# Substitutions in a minibinder against a Nocardia DUF6875 protein

The target is a DUF6875 domain-containing protein from Nocardia stercoris, possibly just one domain of it. Its site is a largely helical surface bordered by loops, and the starting design is a 72-residue minibinder that lays its first helix across it.

Target sequence: MSETIVGRRSGIRWIPISDIEGCPPNEHGSLESLRMWIESFLTQPNPDLGRTGNVCPFTGPALERGMLWVGCMRGHRADIDALRGIVRDEFDIYPTLPAGRDASTSVLRAIITVLPEDTDYRIIDDVHQEFKSRFVDRGTMLGQFYPGCPQPGLWNKEFRPLSAPLPMLAVRTMVPSDFPFLAERPEWIDAYLRKFGSQLSAHARAAVADHLAAKL

Starting binder: GLDYLLLIMSAIDLIKQLIPPEERKEAIEEDFEKAYKVYSIEQVYKVMKGYFSEEEFEILWEMYKEFRERNS

In silico complex, binder last:
Amino acid sequence: MSETIVGRRSGIRWIPISDIEGCPPNEHGSLESLRMWIESFLTQPNPDLGRTGNVCPFTGPALERGMLWVGCMRGHRADIDALRGIVRDEFDIYPTLPAGRDASTSVLRAIITVLPEDTDYRIIDDVHQEFKSRFVDRGTMLGQFYPGCPQPGLWNKEFRPLSAPLPMLAVRTMVPSDFPFLAERPEWIDAYLRKFGSQLSAHARAAVADHLAAKL
Amino acid sequence: GLDYLLLIMSAIDLIKQLIPPEERKEAIEEDFEKAYKVYSIEQVYKVMKGYFSEEEFEILWEMYKEFRERNS
Repeated sequence: MSETIVGRRSGIRWIPISDIEGCPPNEHGSLESLRMWIESFLTQPNPDLGRTGNVCPFTGPALERGMLWVGCMRGHRADIDALRGIVRDEFDIYPTLPAGRDASTSVLRAIITVLPEDTDYRIIDDVHQEFKSRFVDRGTMLGQFYPGCPQPGLWNKEFRPLSAPLPMLAVRTMVPSDFPFLAERPEWIDAYLRKFGSQLSAHARAAVADHLAAKL
Repeated sequence: GLDYLLLIMSAIDLIKQLIPPEERKEAIEEDFEKAYKVYSIEQVYKVMKGYFSEEEFEILWEMYKEFRERNS
């Protein structure tokens, strides 16, 4: 049985990406475009990435296990309050997404919301900045995507992994290699260490702790 | 599943970003031990090969094989 999760603030319906064919006709185009982007970009290698392997090594496994939840905002140009509602719904819903059968299933869960194409990208960045710390505090990451998004790649500063054909806001679990995104603020480093401190090697833990000390 | 193994690869990736090359072996082998205890050599090969660049994979795979010999 397919599940649908509805955001109480935004009214957005999130479904497993495998169920897109069953979505209402006015949502199908956006969700199909999202699936095509995931399959053609995130799950594939890229010559500009700066390393071998897929752009996102977690996305292929997530697709195979039905751990990607997708939704879209209908209509035109989202204002900042609409985006705030979406992000608050994503925050509340993310921890309730079905767990897989494996012990480490949370690493694969993601929720992705496609925004109207005419949404002002600056407002997307503003909402991302406003909410990042609370997602980080819970051991998750909020991500923004849109055409021309300037955020550089970790392995190649000229690569733009968040430049996507659709404007989107997404939530996923924090992973160990996220540290460079968190290194500039002590509260983010502290959240990272709460999640991964016992898992990291002693050398890696010491290096992260040194960054924290430098920020205090 | 292989989800935990992906997290182990992500942790090795972090070590390569933060730790000087001359100090990496001890740090990486702590993560190899976690993989060795749970996963077959074939599972580790598949995931490691898909995660890292070919050059990086060749180096790490030789290190992992040597680690396994010492711990077999």

All structures and outcomes here are computed, and none is measured. Each candidate is built on, and compared with, the best design so far, which I call the template.

## p.Tyr4Arg and p.Ala11Phe

The calculation favors p.Tyr4Arg with p.Ala11Phe, and this candidate becomes the template. Both sit in the binder's first helix, but position 4 has no steady target contact before or after. Ala11 reaches only target Pro176, whereas Phe11 also meets Phe196, Gln199 and Leu200. Filling that mostly hydrophobic patch is the likely benefit, although neither substitution is tested alone.

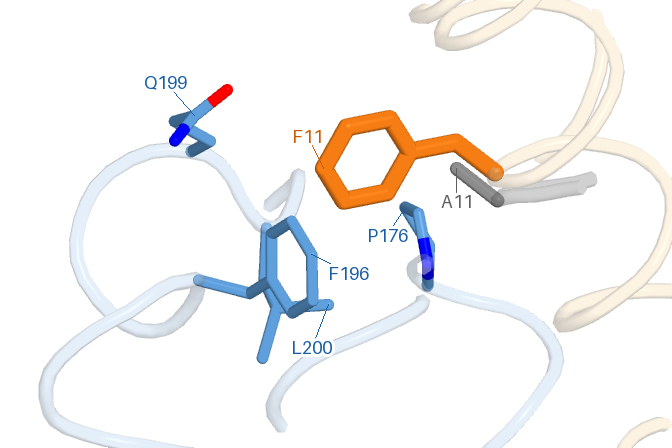
Binder p.Ala11Phe beside target Pro176, Phe196, Gln199 and Leu200, with the old side chain gray, the new orange and the target blue. Here and below, any dashes link polar atoms that lie close in one sampled model; the text goes by what most predictions agree on, which may be fewer bonds.

## p.Leu14Phe and p.Glu30Leu

Together, p.Leu14Phe and p.Glu30Leu are disfavored. In the first helix, Phe14 keeps leucine's contact with target Phe179 and adds Pro176, Tyr192, Leu200 and Val208. In the second, Leu30 still touches target Ser201 but loses glutamate's hydrogen bonds to Ser201 and His203. The pose shifts, so the ring may gain its contacts by displacing the binder.

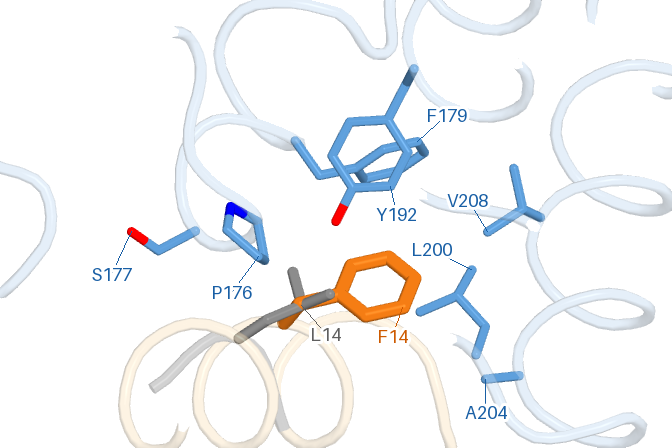
Binder p.Leu14Phe among target residues including Phe179, Tyr192, Leu200 and Val208.

## p.Glu30Ile and p.Asp31Thr

The calculation strongly disfavors p.Glu30Ile with p.Asp31Thr. Ile30 only grazes target Ser201, the glutamate's hydrogen bonds are gone, and Thr31 loses aspartate's faint touch on that serine. Both new residues are beta-branched and suit a helix poorly, which may help explain why nearby binder Ala27 also leaves target His203.

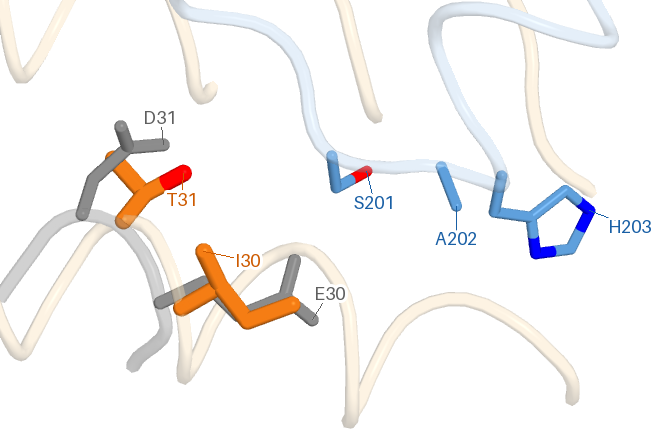
Binder p.Glu30Ile and p.Asp31Thr near target Ser201, Ala202 and His203.

## p.Glu26Lys and p.Glu30Asn

Combining p.Glu26Lys with p.Glu30Asn is disfavored. Lys26, in the second helix, rests against target His203 as the glutamate does. Asn30 touches target Ser201 without reproducing the hydrogen bonds, perhaps because it is too short. The pair also removes negative charge, so the cause remains open.

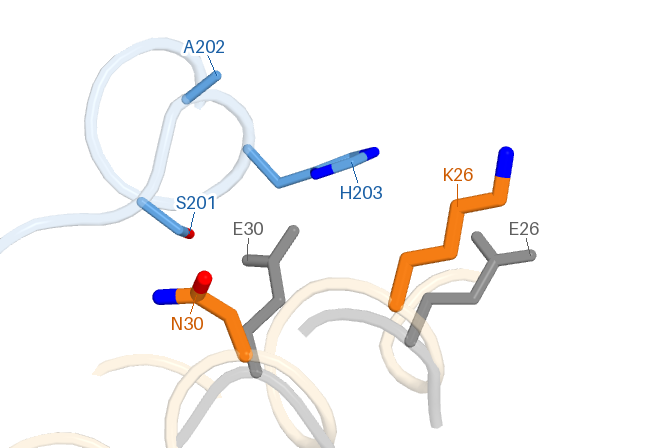
Binder p.Glu26Lys and p.Glu30Asn near target Ser201, Ala202 and His203.

## p.Leu18Ile

The calculation is indifferent to p.Leu18Ile, so the template stays. Leu18, at the end of the first helix, lies against target Phe179, Ala207, Val208 and His211, while isoleucine keeps only Ala207. Binder Glu30 also loses hydrogen bonds. The contacts alone do not explain why this costs so little.

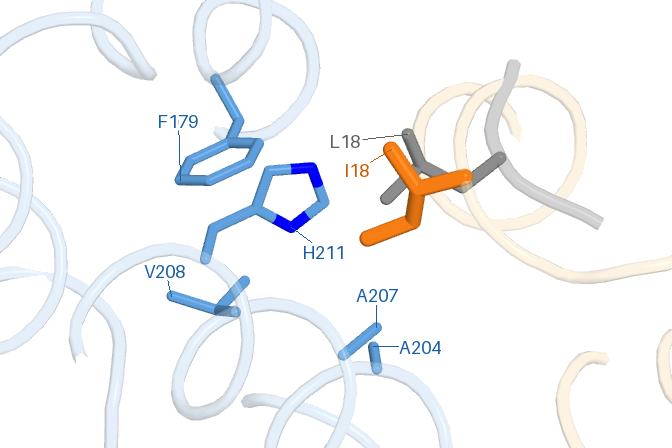
Binder p.Leu18Ile beside target Phe179, Ala207, Val208 and His211.

## p.Gly50Glu

p.Gly50Glu is favored by the calculation and is carried forward. Gly50, in the third helix, only brushes target Asn54. Glutamate forms a salt bridge with target Arg65, though it also approaches the like charge of Glu64. The bridge presumably outweighs that repulsion, and replacing glycine may steady the helix too.

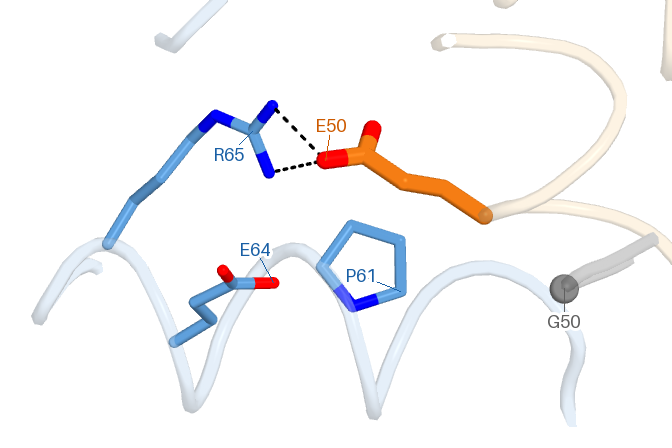
Binder p.Gly50Glu near target Pro61, Glu64 and Arg65.

## p.Leu6Trp

The calculation favors p.Leu6Trp, which joins the template. Leu6, in the first helix, contacts target Val107 and Leu108. Tryptophan keeps both and extends to Pro61. Its broad indole seems well sized to span these separate nonpolar parts of the site.

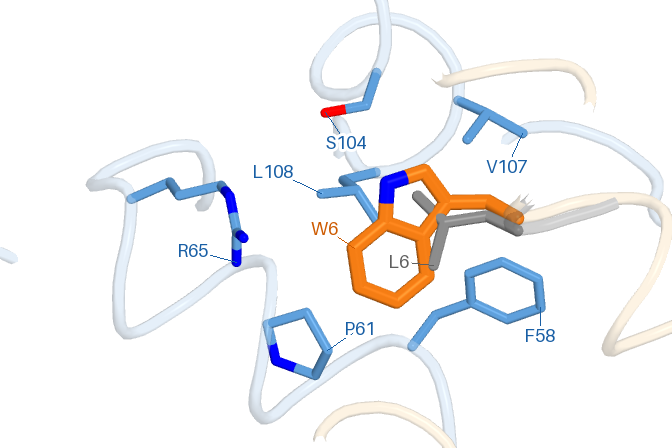
Binder p.Leu6Trp among target residues including Pro61, Val107 and Leu108.

## p.Tyr51Phe and p.Glu56Arg

A candidate with p.Tyr51Phe and p.Glu56Arg is strongly disfavored. Tyr51, in the third helix, lies on target Pro57 and Phe58, and Glu56, in the fourth, on Thr52 and Gly53. Neither replacement holds a steady contact, and binder Asp3 and Leu7 lose interactions with target Val107 as well. Either the missing hydroxyl or the reversed charge could be responsible.

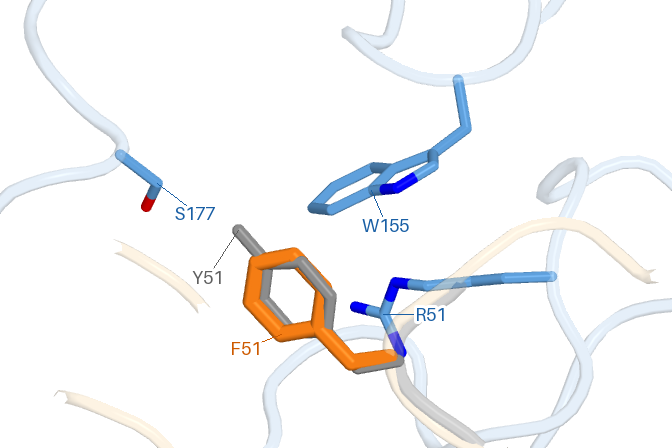
Binder p.Tyr51Phe, with the old binder laid onto the new pose and target Arg51, Trp155 and Ser177 drawn.

## p.Leu18Ala

The calculation weighs heavily against p.Leu18Ala. Leucine's packing against target Phe179, Ala207 and Val208 disappears, and neighboring binder Gln17 and Ile19 lose contacts too. Since isoleucine is tolerated, I infer that this position needs hydrophobic bulk more than one exact shape.

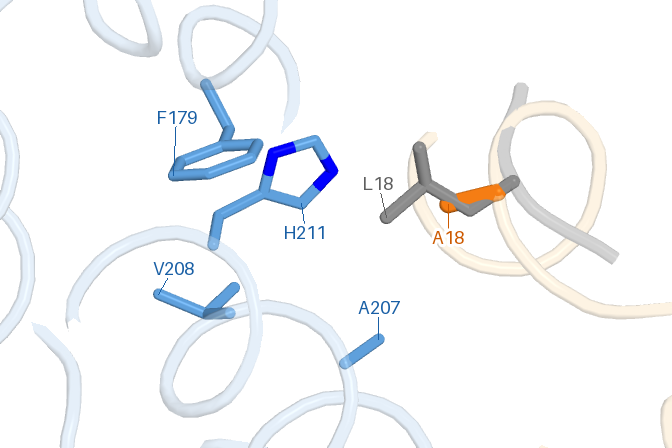
Binder p.Leu18Ala beside target Phe179, Ala207, Val208 and His211.

## p.Lys46Tyr

p.Lys46Tyr is neither favored nor disfavored, and is not kept. Lys46, in the third helix, puts a positive charge near target Arg65, and tyrosine replaces that with a hydrogen bond. The chemistry looks better, but this apparent repulsion may cost little in the first place.

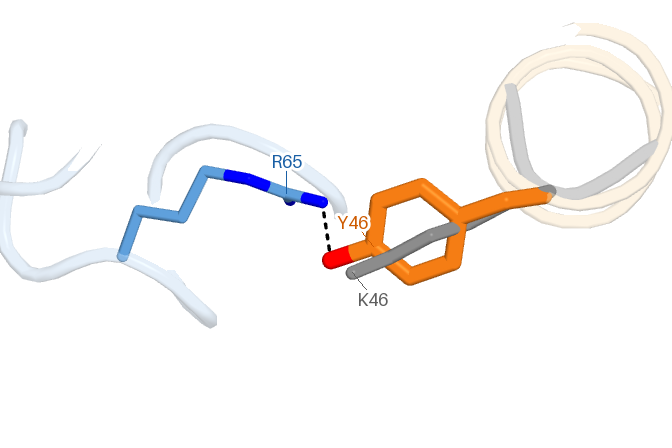
Binder p.Lys46Tyr beside target Arg65.

## p.Glu30Leu and p.Lys46Arg

Pairing p.Glu30Leu with p.Lys46Arg makes no real difference to the calculation, and the template stands. Leu30 gives up the hydrogen bonds but still packs against both target Ser201 and His203. Arg46 has no steady contact, ending lysine's close approach to target Arg65. Unless the effects cancel, Glu30's hydrogen bonds are dispensable here. The disfavored position 30 candidates all lose its packing on His203, which may matter more, though each carries another substitution.

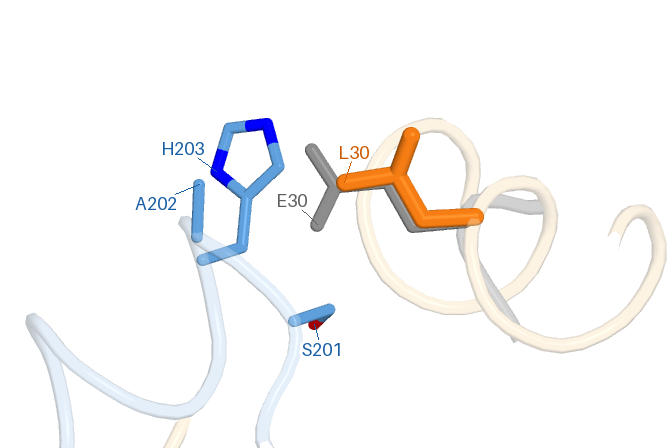
Binder p.Glu30Leu near target Ser201, Ala202 and His203.

## p.Trp6Phe and p.Glu56Leu

With p.Trp6Phe and p.Glu56Leu, the candidate is disfavored. Phe6 retains target Pro61 and Leu108 and gains Arg65, but loses Val107. Leu56 keeps target Thr52 and loses Gly53. The smaller ring may span its patch less well, although the loss at position 56 could equally account for the result.

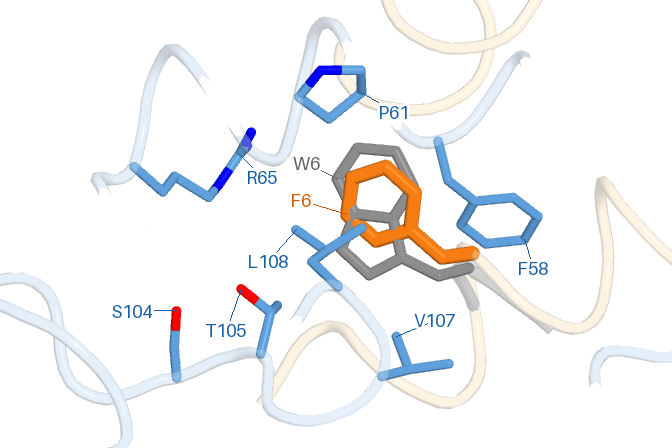
Binder p.Trp6Phe among target residues including Pro61, Arg65, Val107 and Leu108.

## p.Ser53Pro

The calculation shows no preference over p.Ser53Pro, and serine stays. In the loop before the binder's fourth helix, proline keeps serine's contact with target Gly53 and adds Asn54. Binder Lys16 and Glu56 gain hydrogen bonds to target Thr52. Perhaps bonds at this edge are too exposed to water to help much.

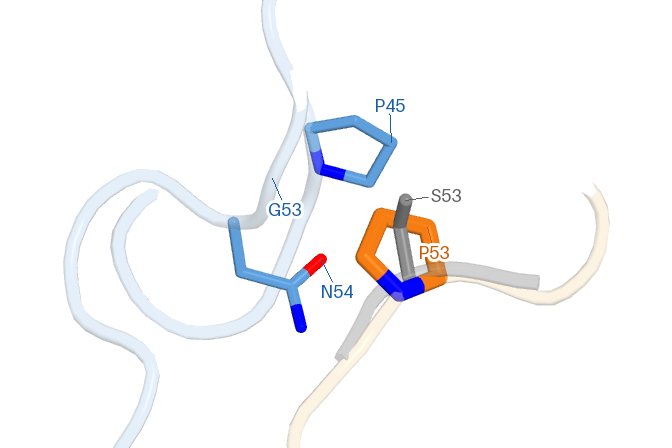
Binder p.Ser53Pro near target Pro45, Gly53 and Asn54.

## p.Phe52Met

p.Phe52Met comes out level with the template and is dropped. In the same binder loop, phenylalanine and methionine each only skim target Asn54, so swapping a ring for a flexible chain probably changes little that the target encounters.

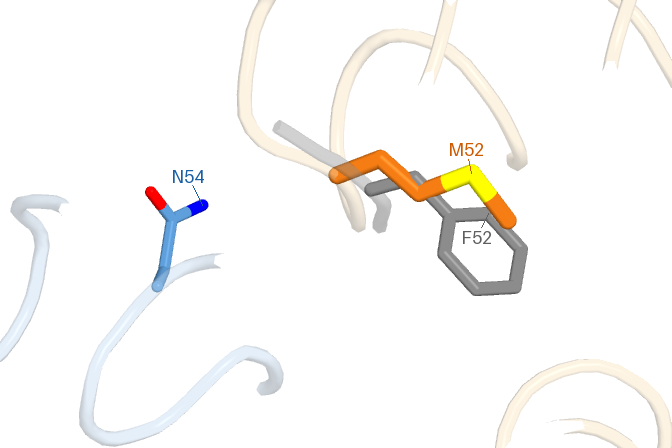
Binder p.Phe52Met near target Asn54.

## p.Leu7Phe

For p.Leu7Phe the calculation is essentially unchanged, so leucine remains. Leu7, in the first helix, contacts target Val107 and Phe196, and phenylalanine adds Pro176 and Lys195. Meanwhile binder Ser10 loses target Phe58 and Trp6 picks it up. The ring seems to redistribute packing without improving it.

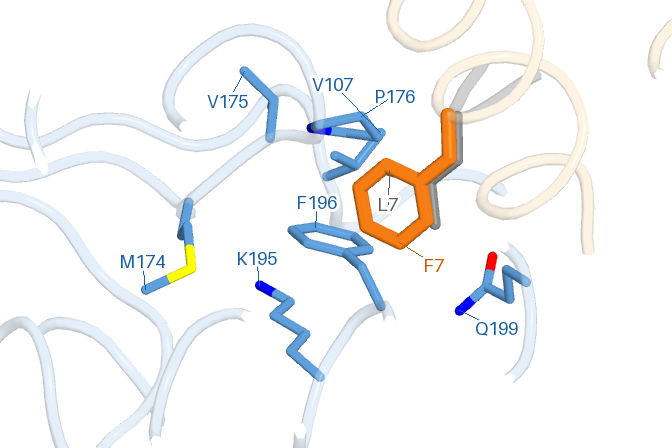
Binder p.Leu7Phe among target residues including Val107, Pro176, Lys195 and Phe196.

## The resulting design

The best design carries p.Tyr4Arg, p.Leu6Trp, p.Ala11Phe and p.Gly50Glu. The calculation strongly favors it over the start and predicts its interface with confidence.

Final binder: GLDRLWLIMSFIDLIKQLIPPEERKEAIEEDFEKAYKVYSIEQVYKVMKEYFSEEEFEILWEMYKEFRERNS

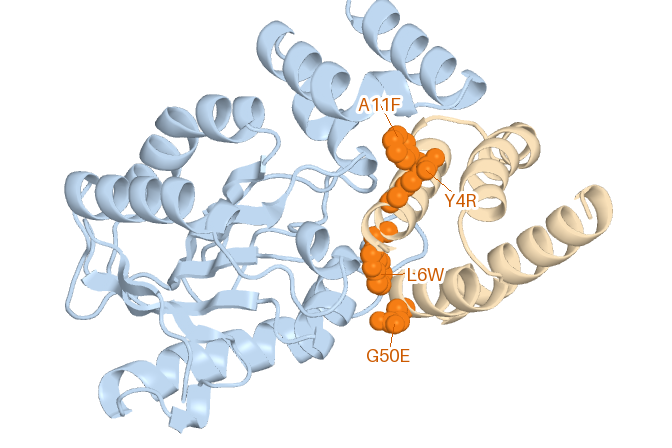
The final complex, with the target pale blue, the binder pale orange and side chains that differ from the start as orange spheres.

## What this target wants

The predictions favor a hydrophobic face along the binder's first helix. That means tryptophan at 6 across target Pro61, Val107 and Leu108, leucine or phenylalanine at 7, and probably phenylalanine at 11 against target Pro176, Phe196 and Leu200. Position 14 appears best left as leucine, and 18 needs the bulk of leucine or isoleucine.

Around that face, they favor glutamate at binder position 50, paired with target Arg65, and suggest a side chain at 30 that reaches both target Ser201 and His203. Binder Ser10 hydrogen-bonds to target Ser177 in the final model, but is never varied. Positions 46, 52 and 53 tolerate the replacements tried.

The clearest thing to avoid is shrinking binder Leu18 to alanine. On evidence from paired substitutions, the predictions also argue against beta-branched residues at 30 and 31 together, and for keeping Tyr51 and Glu56. Extra contacts alone do not ensure better predicted binding.